# Shaping an antibody interface against a B5 domain-containing protein

The target is a B5 domain-containing protein, and the sequence used here may be a single domain of it. The binder, an antibody Fv, faces a site made mostly of β-strands, bordered by a helix and loops.

Target sequence: MHKLPSITPQKVIRILERKGFVVDRAKGSHRIYYHSKGGRRVVIPYHRKDLPKGTLMEILKQASIDKEELVKLL

Starting Fv: VH: EVQLVQSGAEVKKPGSSVKVSCKASGGSFSNVEISWVRQAPGQGLEWMGGIDTPDGTANYAQKFQGRVTITADESTSTAYMELSSLRSEDTAVYYCARDAIYKNSPPIWGQGTLVTVSS VL: NFMLTQPHSVSESPGKTVTISCTRSSGDSYVRAVYWYQQRPGSAPTTVIYRNDNRASGVPDRFSGSIDSSSNSASLTISGLKTEDEADYYCQSYDFYTKTKVFGGGTKLTVL

This is the structural model for those sequences.
């Protein structure tokens, strides 16, 4: 069982792209990603600091990526 | 099921303003983006600006900044585009388009509004 | 600020396959969502493809969208071409730097 890493939005975005997510648009300081199959939506803050752990958990939930998969894709 | 119905054609003199409406029926105006796109005769589609609901944040193409104002009234499900200081080159069909930002659905388009600017 | 370049016109015979390209002018390391609109003469545009490869309701499955990140481009492919497919086709994407939508110049498809 892996604990959540400290990770920037840019690193999460690379993982999302490898998982088939594509950026659609910006809303405020956030970017909206959609999976090309089925249209699953992920909303991610776009900044250079590590994501708060609660925010990272919500992003992973929206993306249907568990902690073990996240660690493998880093 | 959602339809956008725009206001009727207008003939305007140079230097005046026009305000085109875009009313949604059969769907919510919450959490959508409304874009305004124009098409001059024989030309392609040109994005003018757009507005997010319900927060009312608008963004404009630089070409139209200062001449265009886009607003939305969620209670009437109607968006508006006002273009000021009209010139003959503003003669075009003006379209609205609605995108449901948080749904997996395509944008839908209004029927268009012809604005003719002539002396 | 970037541009989307489409061929001015394409033509092909009924029953054949046509591909319309949409190439982004400036280098970003990843392709953004692309939308495709069909406009028949005298009519408003309608959405055929949204977010790269999703068909809008009622659009035949012979319409497909794709992206190629290596060439910074998107494509609309129409197989089994029919005379009713004759229209102008526009691609559209989003510029995150300026927070604006960018349209391609449009492609006139002729079915001979």
């Amino acid at each position: 069982m892996h604990k959540l890493p400290s990770i920037t939005p840019q690193k999460v975005i690379r993982i999302l792209e490898r998982k088939g997510f594509v950026v659609d648009r910006a809303k405020g300081s956030h970017r909206i990603y959609y999976h090309s199959k089925g249209g699953r939506r992920v909303v991610i803050p776009y900044h250079r600091k590590d994501l708060p752990k609660g925010t990272l958990m919500e992003i992973l939930k929206q993306a249907s990526i568990d902690k073990e998969e996240l660690v493998k894709l880093l | 099921e959602v339809q956008l119905v725009q206001s009727g054609a207008e003939v305007k003199k140079p230097g005046s303003s026009v305000k085109v409406s875009c009313k949604a029926s059969g769907g919510s105006f919450s959490n959508v983006e409304i874009s305004w796109v124009r098409q001059a005769p024989g030309q392609g589609l040109e994005w003018m600006g757009g507005i997010d609901t319900p927060d009312g944040t608008a963004n404009y193409a630089q070409k139209f900044q200062g001449r265009v104002t886009i607003t939305a009234d969620e209670s009437t499900s109607t968006a508006y585009m006002e273009l000021s200081s009209l010139r003959s080159e503003d003669t075009a069909v003006y379209y609205c388009a609605r995108d449901a930002i948080y749904k997996n659905s395509p944008p839908i388009w209004g029927q268009g509004t012809l604005v003719t600017v002539s002396s | 600020n970037f541009m989307l370049t489409q061929p001015h016109s394409v033509s092909e015979s009924p029953g054949k396959t046509v591909t319309i390209s949409c190439t982004r002018s400036s280098g970003d390391s990843y392709v953004r969502a692309v939308y495709w609109y069909q406009q028949r003469p005298g009519s408003a545009p309608t959405t055929v493809i949204y977010r790269n490869d999703n068909r809008a309701s009622g659009v035949p499955d012979r319409f497909s969208g794709s992206i190629d990140s290596s060439s910074n481009s998107a494509s609309l492919t129409i197989s089994g071409l029919k005379t009713e497919d004759e229209a102008d086709y526009y691609c559209q994407s989003y510029d995150f730097y300026t927070k604006t939508k960018v349209f391609g110049g449009g492609t006139k498809l002729t079915v001979l």

All structures and outcomes here come from computation, not experiment. Binder residues carry H: or L: for the heavy or light chain, while target residues have no prefix. Numbering is sequential along each chain, not by an antibody scheme. Each variant is made from, and compared with, the best design so far, called the parent.

Initially, H:E33 and H:D99 form salt bridges with R25, L:R51 pairs with D24, and L:A33 makes a backbone-to-backbone hydrogen bond with V23.

## Around R25 and S36

Together, L:D53S, L:F96L and L:K101W likely favor complex formation by a large margin. In CDR-L3, tryptophan only grazes R25, but it replaces a lysine whose positive charge plausibly repels that arginine. L:L96 keeps the phenylalanine's packing against V23, R25 and A26, though not R31. In CDR-L2, serine turns a glancing contact into a hydrogen bond with the S36 backbone. The credit cannot be divided, and all three pass into the new parent.

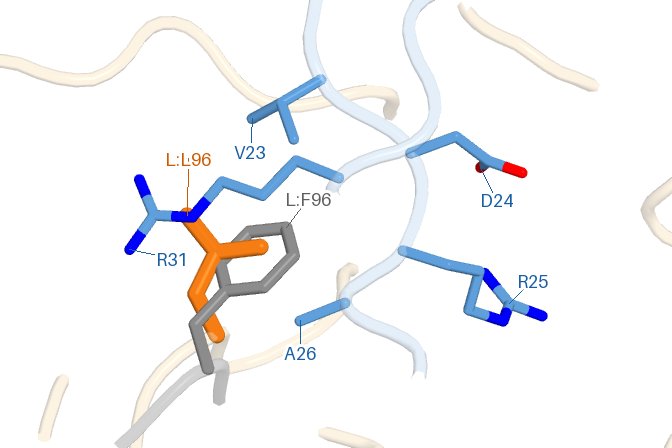
L:F96L beside V23, R25, A26 and R31, with the old side chain gray, the new one orange and target residues blue. In every panel, a dashed line is a polar contact in that particular model; the description keeps to bonds found in a majority of the models.

The H:E33Q, L:N52L and L:K99T variant, modelled with the target, is seemingly a stronger binder. Glutamine in CDR-H1 gives up salt bridges to R25 and K27, while H:D55 gains one to K27. L:L52 rests against S36, which the asparagine hardly reaches, and L:T99 stays peripheral. This variant becomes the parent.

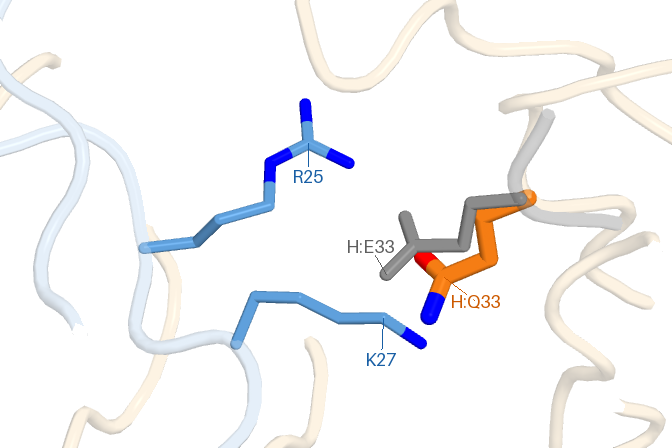
H:E33Q beside R25 and K27.

## The light-chain loops and the rim

For H:N104P, L:Y30E and L:Y94S, the predicted binding outlook is strongly negative. The parent's L:Y30, in CDR-L1, lies against I13, R31 and Y46 and hydrogen-bonds to Y46. Glutamate exchanges all that for a salt bridge to R31. L:S94 loses a hydrogen bond to R25, and H:P104 loses contact with G39. The new charge pair apparently cannot offset these losses.

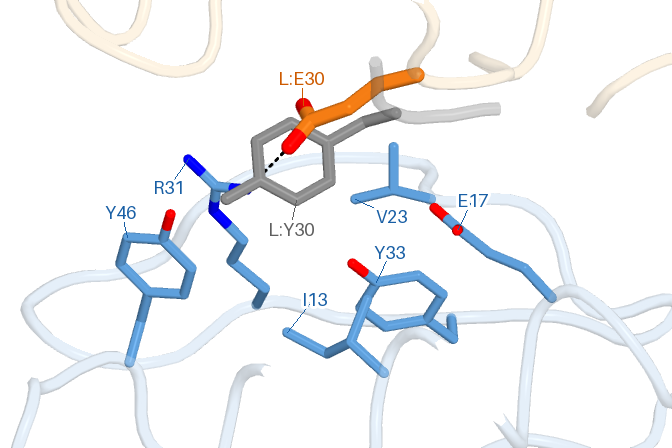
L:Y30E with I13, R31 and Y46.

The binder is next changed by L:V31L, L:A33S and L:N54Q, and predicted binding is impaired. Serine adds a hydrogen bond to D24, and L:Q54 remains marginal. Leucine keeps the valine's packing against V22 but loses its backbone hydrogen bonds to E17 and V23, perhaps because the larger side chain shifts CDR-L1.

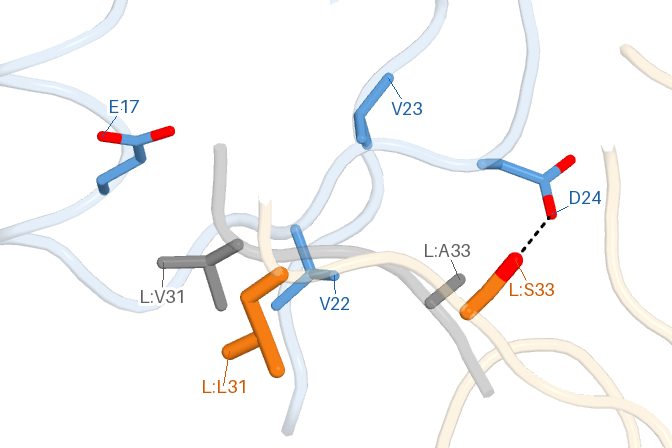
L:A33S and L:V31L with E17, V22, V23 and D24.

As for H:N104S, L:N54Y and L:L96W, the binder is expected to end up binding far worse. L:Y54 gains hydrogen bonds to the target backbone at H35 and G39, but H:S104 only brushes Y34 and G39, where asparagine packs. L:W96 trades V23 and R25 for A26, and L:Y30 loses its packing against R31 and Y46. The bulky indole may be disturbing neighboring CDR-L1.

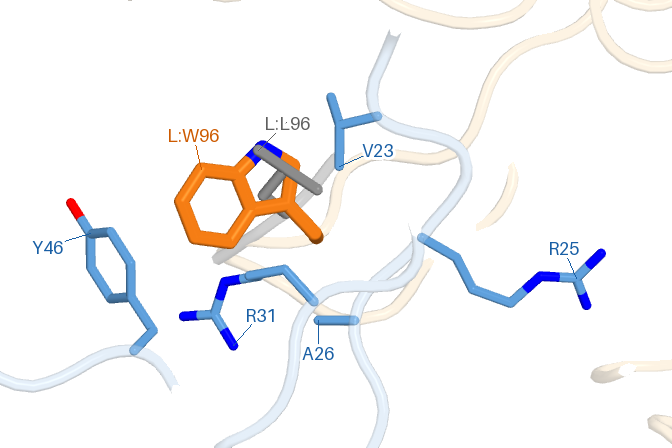
L:L96W among V23, R25, A26, R31 and Y46.

With L:Y30F installed, the Fv is predicted to be an inferior binder. Removing just the hydroxyl eliminates the hydrogen bond to Y46, and the ring moves to E17 and V23. Next door, L:V31 loses both backbone hydrogen bonds to the target. The hydroxyl therefore seems to position the loop as well as the ring.

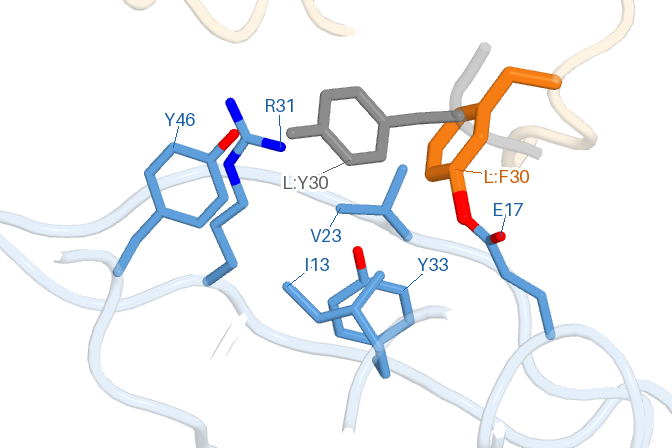
L:Y30F with I13, E17, V23, R31 and Y46.

The reversion L:T99K likely leaves complex formation about unchanged. Lysine packs against A26, which threonine only skims, and hydrogen-bonds to the G28 backbone, without evident benefit. This suggests that the earlier gain owes more to H:E33Q, L:N52L or both. The parent keeps threonine.

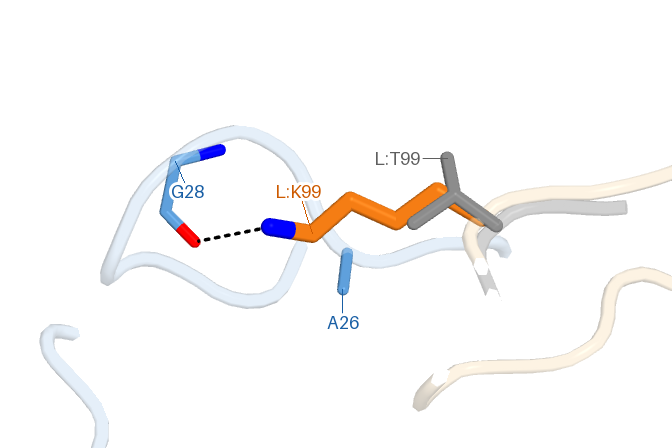
L:T99K near A26 and G28.

The H:N31D variant, modelled in the complex, seems no different as a binder. Neither side chain makes a lasting target contact from this CDR-H1 position, so the added charge has no obvious partner. The mutation is not kept.

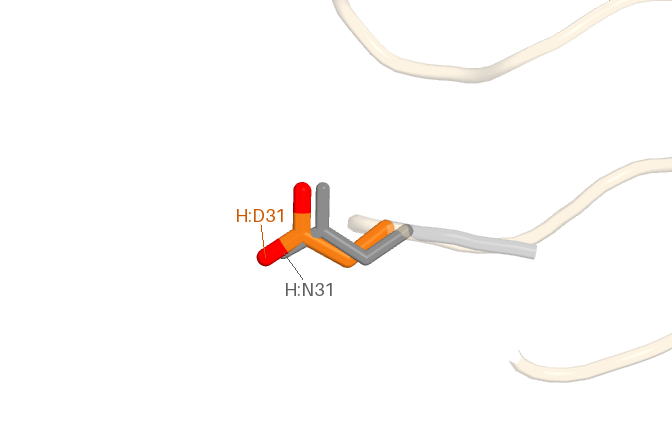
H:N31D, with no target residue near enough to draw.

## Along the strands, from V23 to Y34

The computed binding outlook for H:D52N, H:I101L and L:Y30L is sharply negative. Neutralizing H:D52 removes its salt bridge to K27, and the one from H:D55 goes too. Leucine at L:30 retains only faint contacts in place of the tyrosine's network. In CDR-H3, H:L101 leans on R25 and K27 but lacks the backbone hydrogen bond to Y34. Any of these losses could contribute.

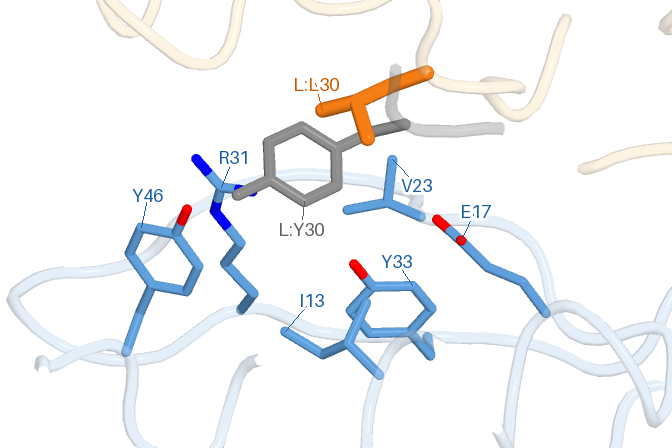
L:Y30L with I13, E17, V23, R31 and Y46.

The binder is changed by H:I101Y alone, and what follows is weaker predicted binding. Tyrosine keeps the backbone bond to Y34, adds packing against R25, K27 and I32, and hydrogen-bonds to K27. Further along the loop, however, H:K103 loses its backbone bond to Y34, and H:N104 its packing against Y34 and G39. The larger residue seems to gain contacts at its neighbors' expense.

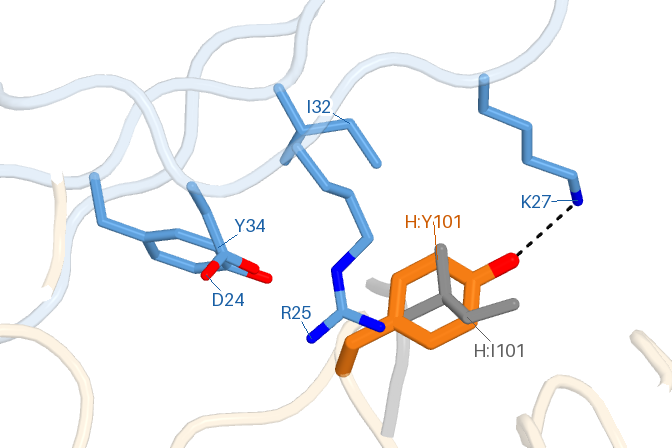
H:I101Y with R25, K27, I32 and Y34.

As for L:Y30G, L:A33S and L:L96I, the modelled binder ends up binding worse. Isoleucine preserves the leucine's contacts, and serine adds hydrogen bonds to V23 and D24. Glycine has no side chain to replace the tyrosine's, and L:V31 again loses its backbone bonds. L:Y30G is thus the likeliest cause, although it is not isolated.

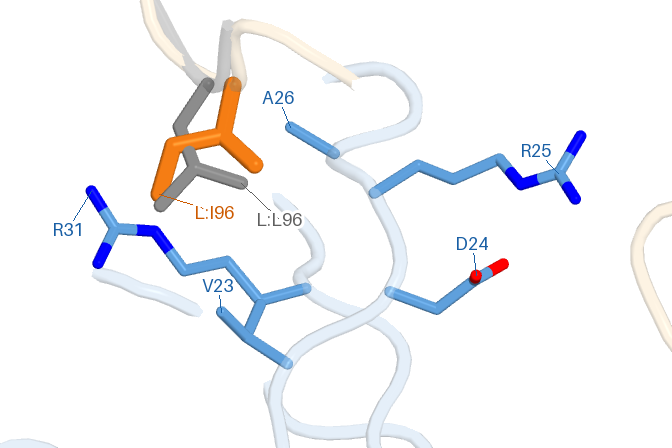
L:L96I beside V23, R25 and R31.

With H:I101R, L:R51S and L:L52V installed, the Fv is expected to prove a far inferior binder. L:V52 still meets S36, but L:S51 forfeits the salt bridge to D24, keeping only contact with Y34. H:R101 loses the backbone bond to Y34 and brings positive charge near K27. Both charge changes appear poorly matched to the target.

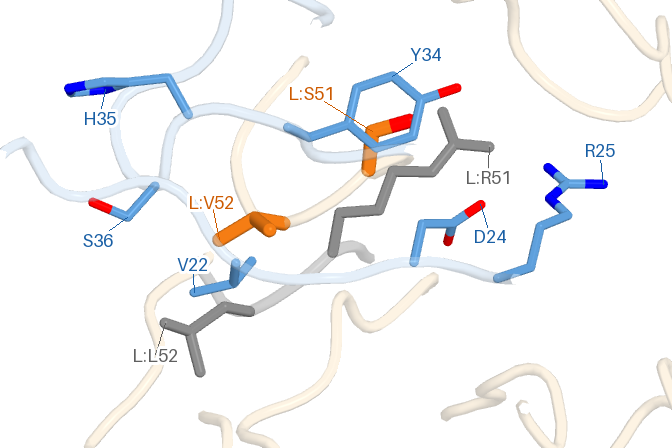
L:R51S and L:L52V with D24, R25, Y34 and S36.

L:R32N likely disfavors complex formation. The arginine in CDR-L1 packs against V23, whereas the shorter asparagine scarcely reaches it, and L:Y30 also slips off I13. Since valine is nonpolar, arginine's value here may lie in its long hydrocarbon stem.

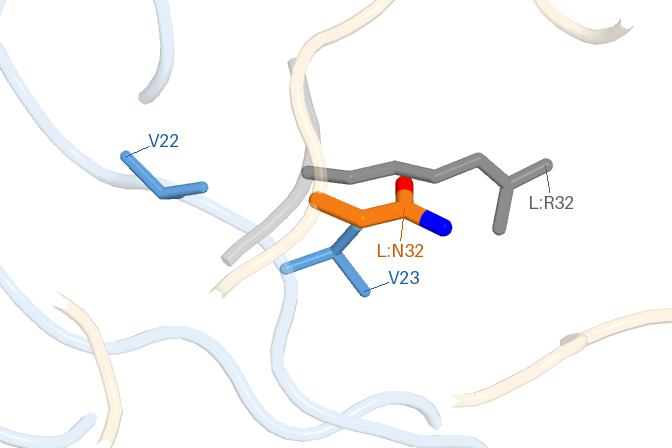
L:R32N beside V22 and V23.

## CDR-H3 and its neighbors

The H:D99Y variant, modelled against the target, is seemingly a stronger binder. Aspartate's salt bridge to R25 disappears, and tyrosine makes no consistent target contact, so direct contacts do not explain the gain. It may come from rearrangement around R25, which now pairs with H:D52, packs against H:I101 and no longer sits close to the positive L:R51. This variant becomes the parent.

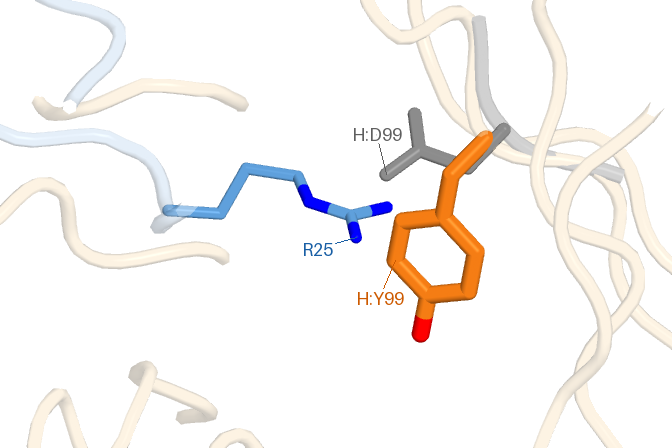
H:D99Y with R25.

For H:Y102W, H:N104P and L:Y94D, the predicted binding outlook is strongly negative. Tryptophan keeps the tyrosine's contacts with I32 and V43, while proline shifts from G39 to Y34. Aspartate at L:94 loses both packing and a hydrogen bond at A26, without forming a salt bridge to R25. R25 also loses H:D52 and H:I101, which may undo the preceding gain.

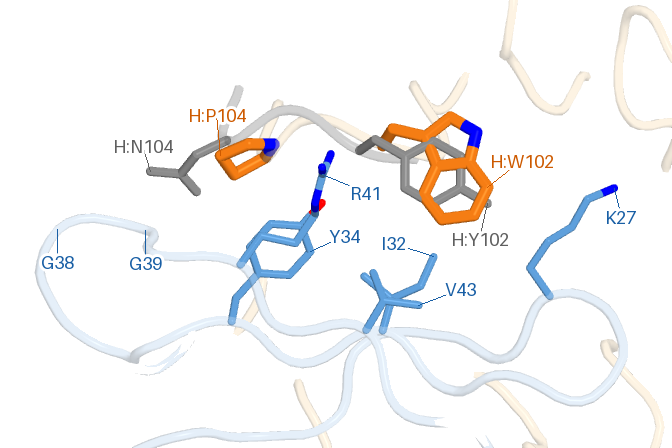
H:Y102W and H:N104P with K27, I32, Y34, G39, R41 and V43.

The binder is changed by H:I101W, L:A33G and L:L96D, and predicted binding is severely impaired. In the parent, these positions supply backbone bonds to Y34 and V23, plus packing against V23, R25 and R31. The variant cannot be placed reliably on the target, so added bulk, a looser backbone and misplaced charge remain only possible explanations.

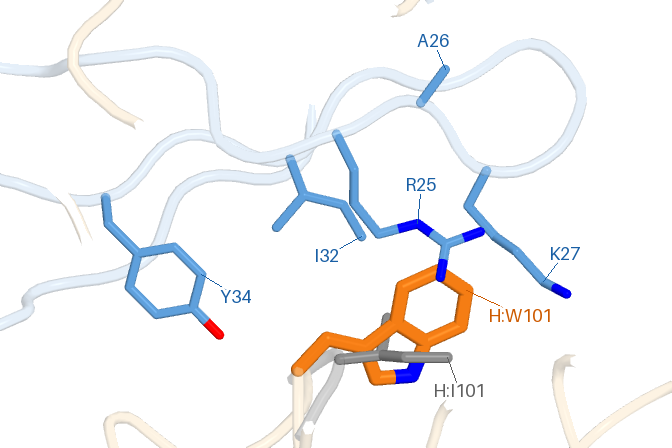
H:I101W laid onto the parent's pose, with R25, K27, I32 and Y34.

## The whole interface

The best design is the H:D99Y variant, which also carries H:E33Q, L:N52L, L:D53S, L:F96L, L:K99T and L:K101W. Its interface is modelled with confidence, and it is predicted to bind far better than the start.

Final Fv: VH: EVQLVQSGAEVKKPGSSVKVSCKASGGSFSNVQISWVRQAPGQGLEWMGGIDTPDGTANYAQKFQGRVTITADESTSTAYMELSSLRSEDTAVYYCARYAIYKNSPPIWGQGTLVTVSS VL: NFMLTQPHSVSESPGKTVTISCTRSSGDSYVRAVYWYQQRPGSAPTTVIYRLSNRASGVPDRFSGSIDSSSNSASLTISGLKTEDEADYYCQSYDLYTTTWVFGGGTKLTVL

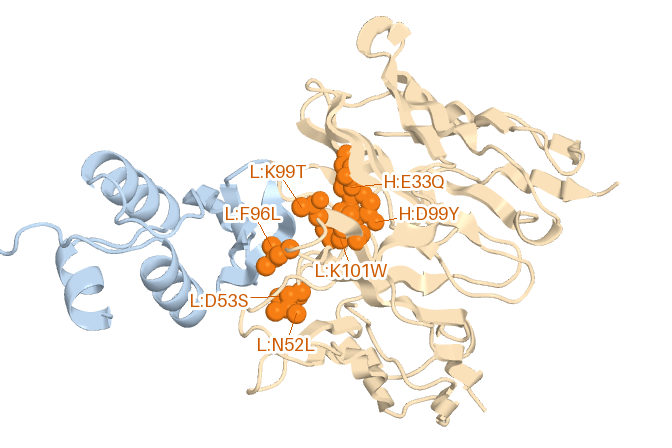
The final complex, with the target pale blue, the binder pale orange and side chains that differ from the start as orange spheres.

On the light chain, the predictions favor a CDR-L1 backbone paired with V23 through L:V31 and L:A33. Single mutations support tyrosine at L:30, whose hydroxyl reaches Y46, and the long arginine at L:32. Combined mutations suggest, less directly, arginine at L:51 for D24, leucine and serine at L:52 and L:53 for S36, tyrosine at L:94, a medium hydrophobic residue at L:96 and an uncharged one at L:101.

On the heavy chain, they favor acidic H:D52 and H:D55 facing R25 and K27, with neutral residues at H:33 and H:99. CDR-H3 fares best with isoleucine at H:101 and asparagine at H:104, while aromatic H:Y102 covers I32, R41 and V43. The predictions argue against bulky replacements at H:101, extra positive charge near R25 or K27, and new side-chain contacts that cost the backbone hydrogen bonds to V23 or Y34.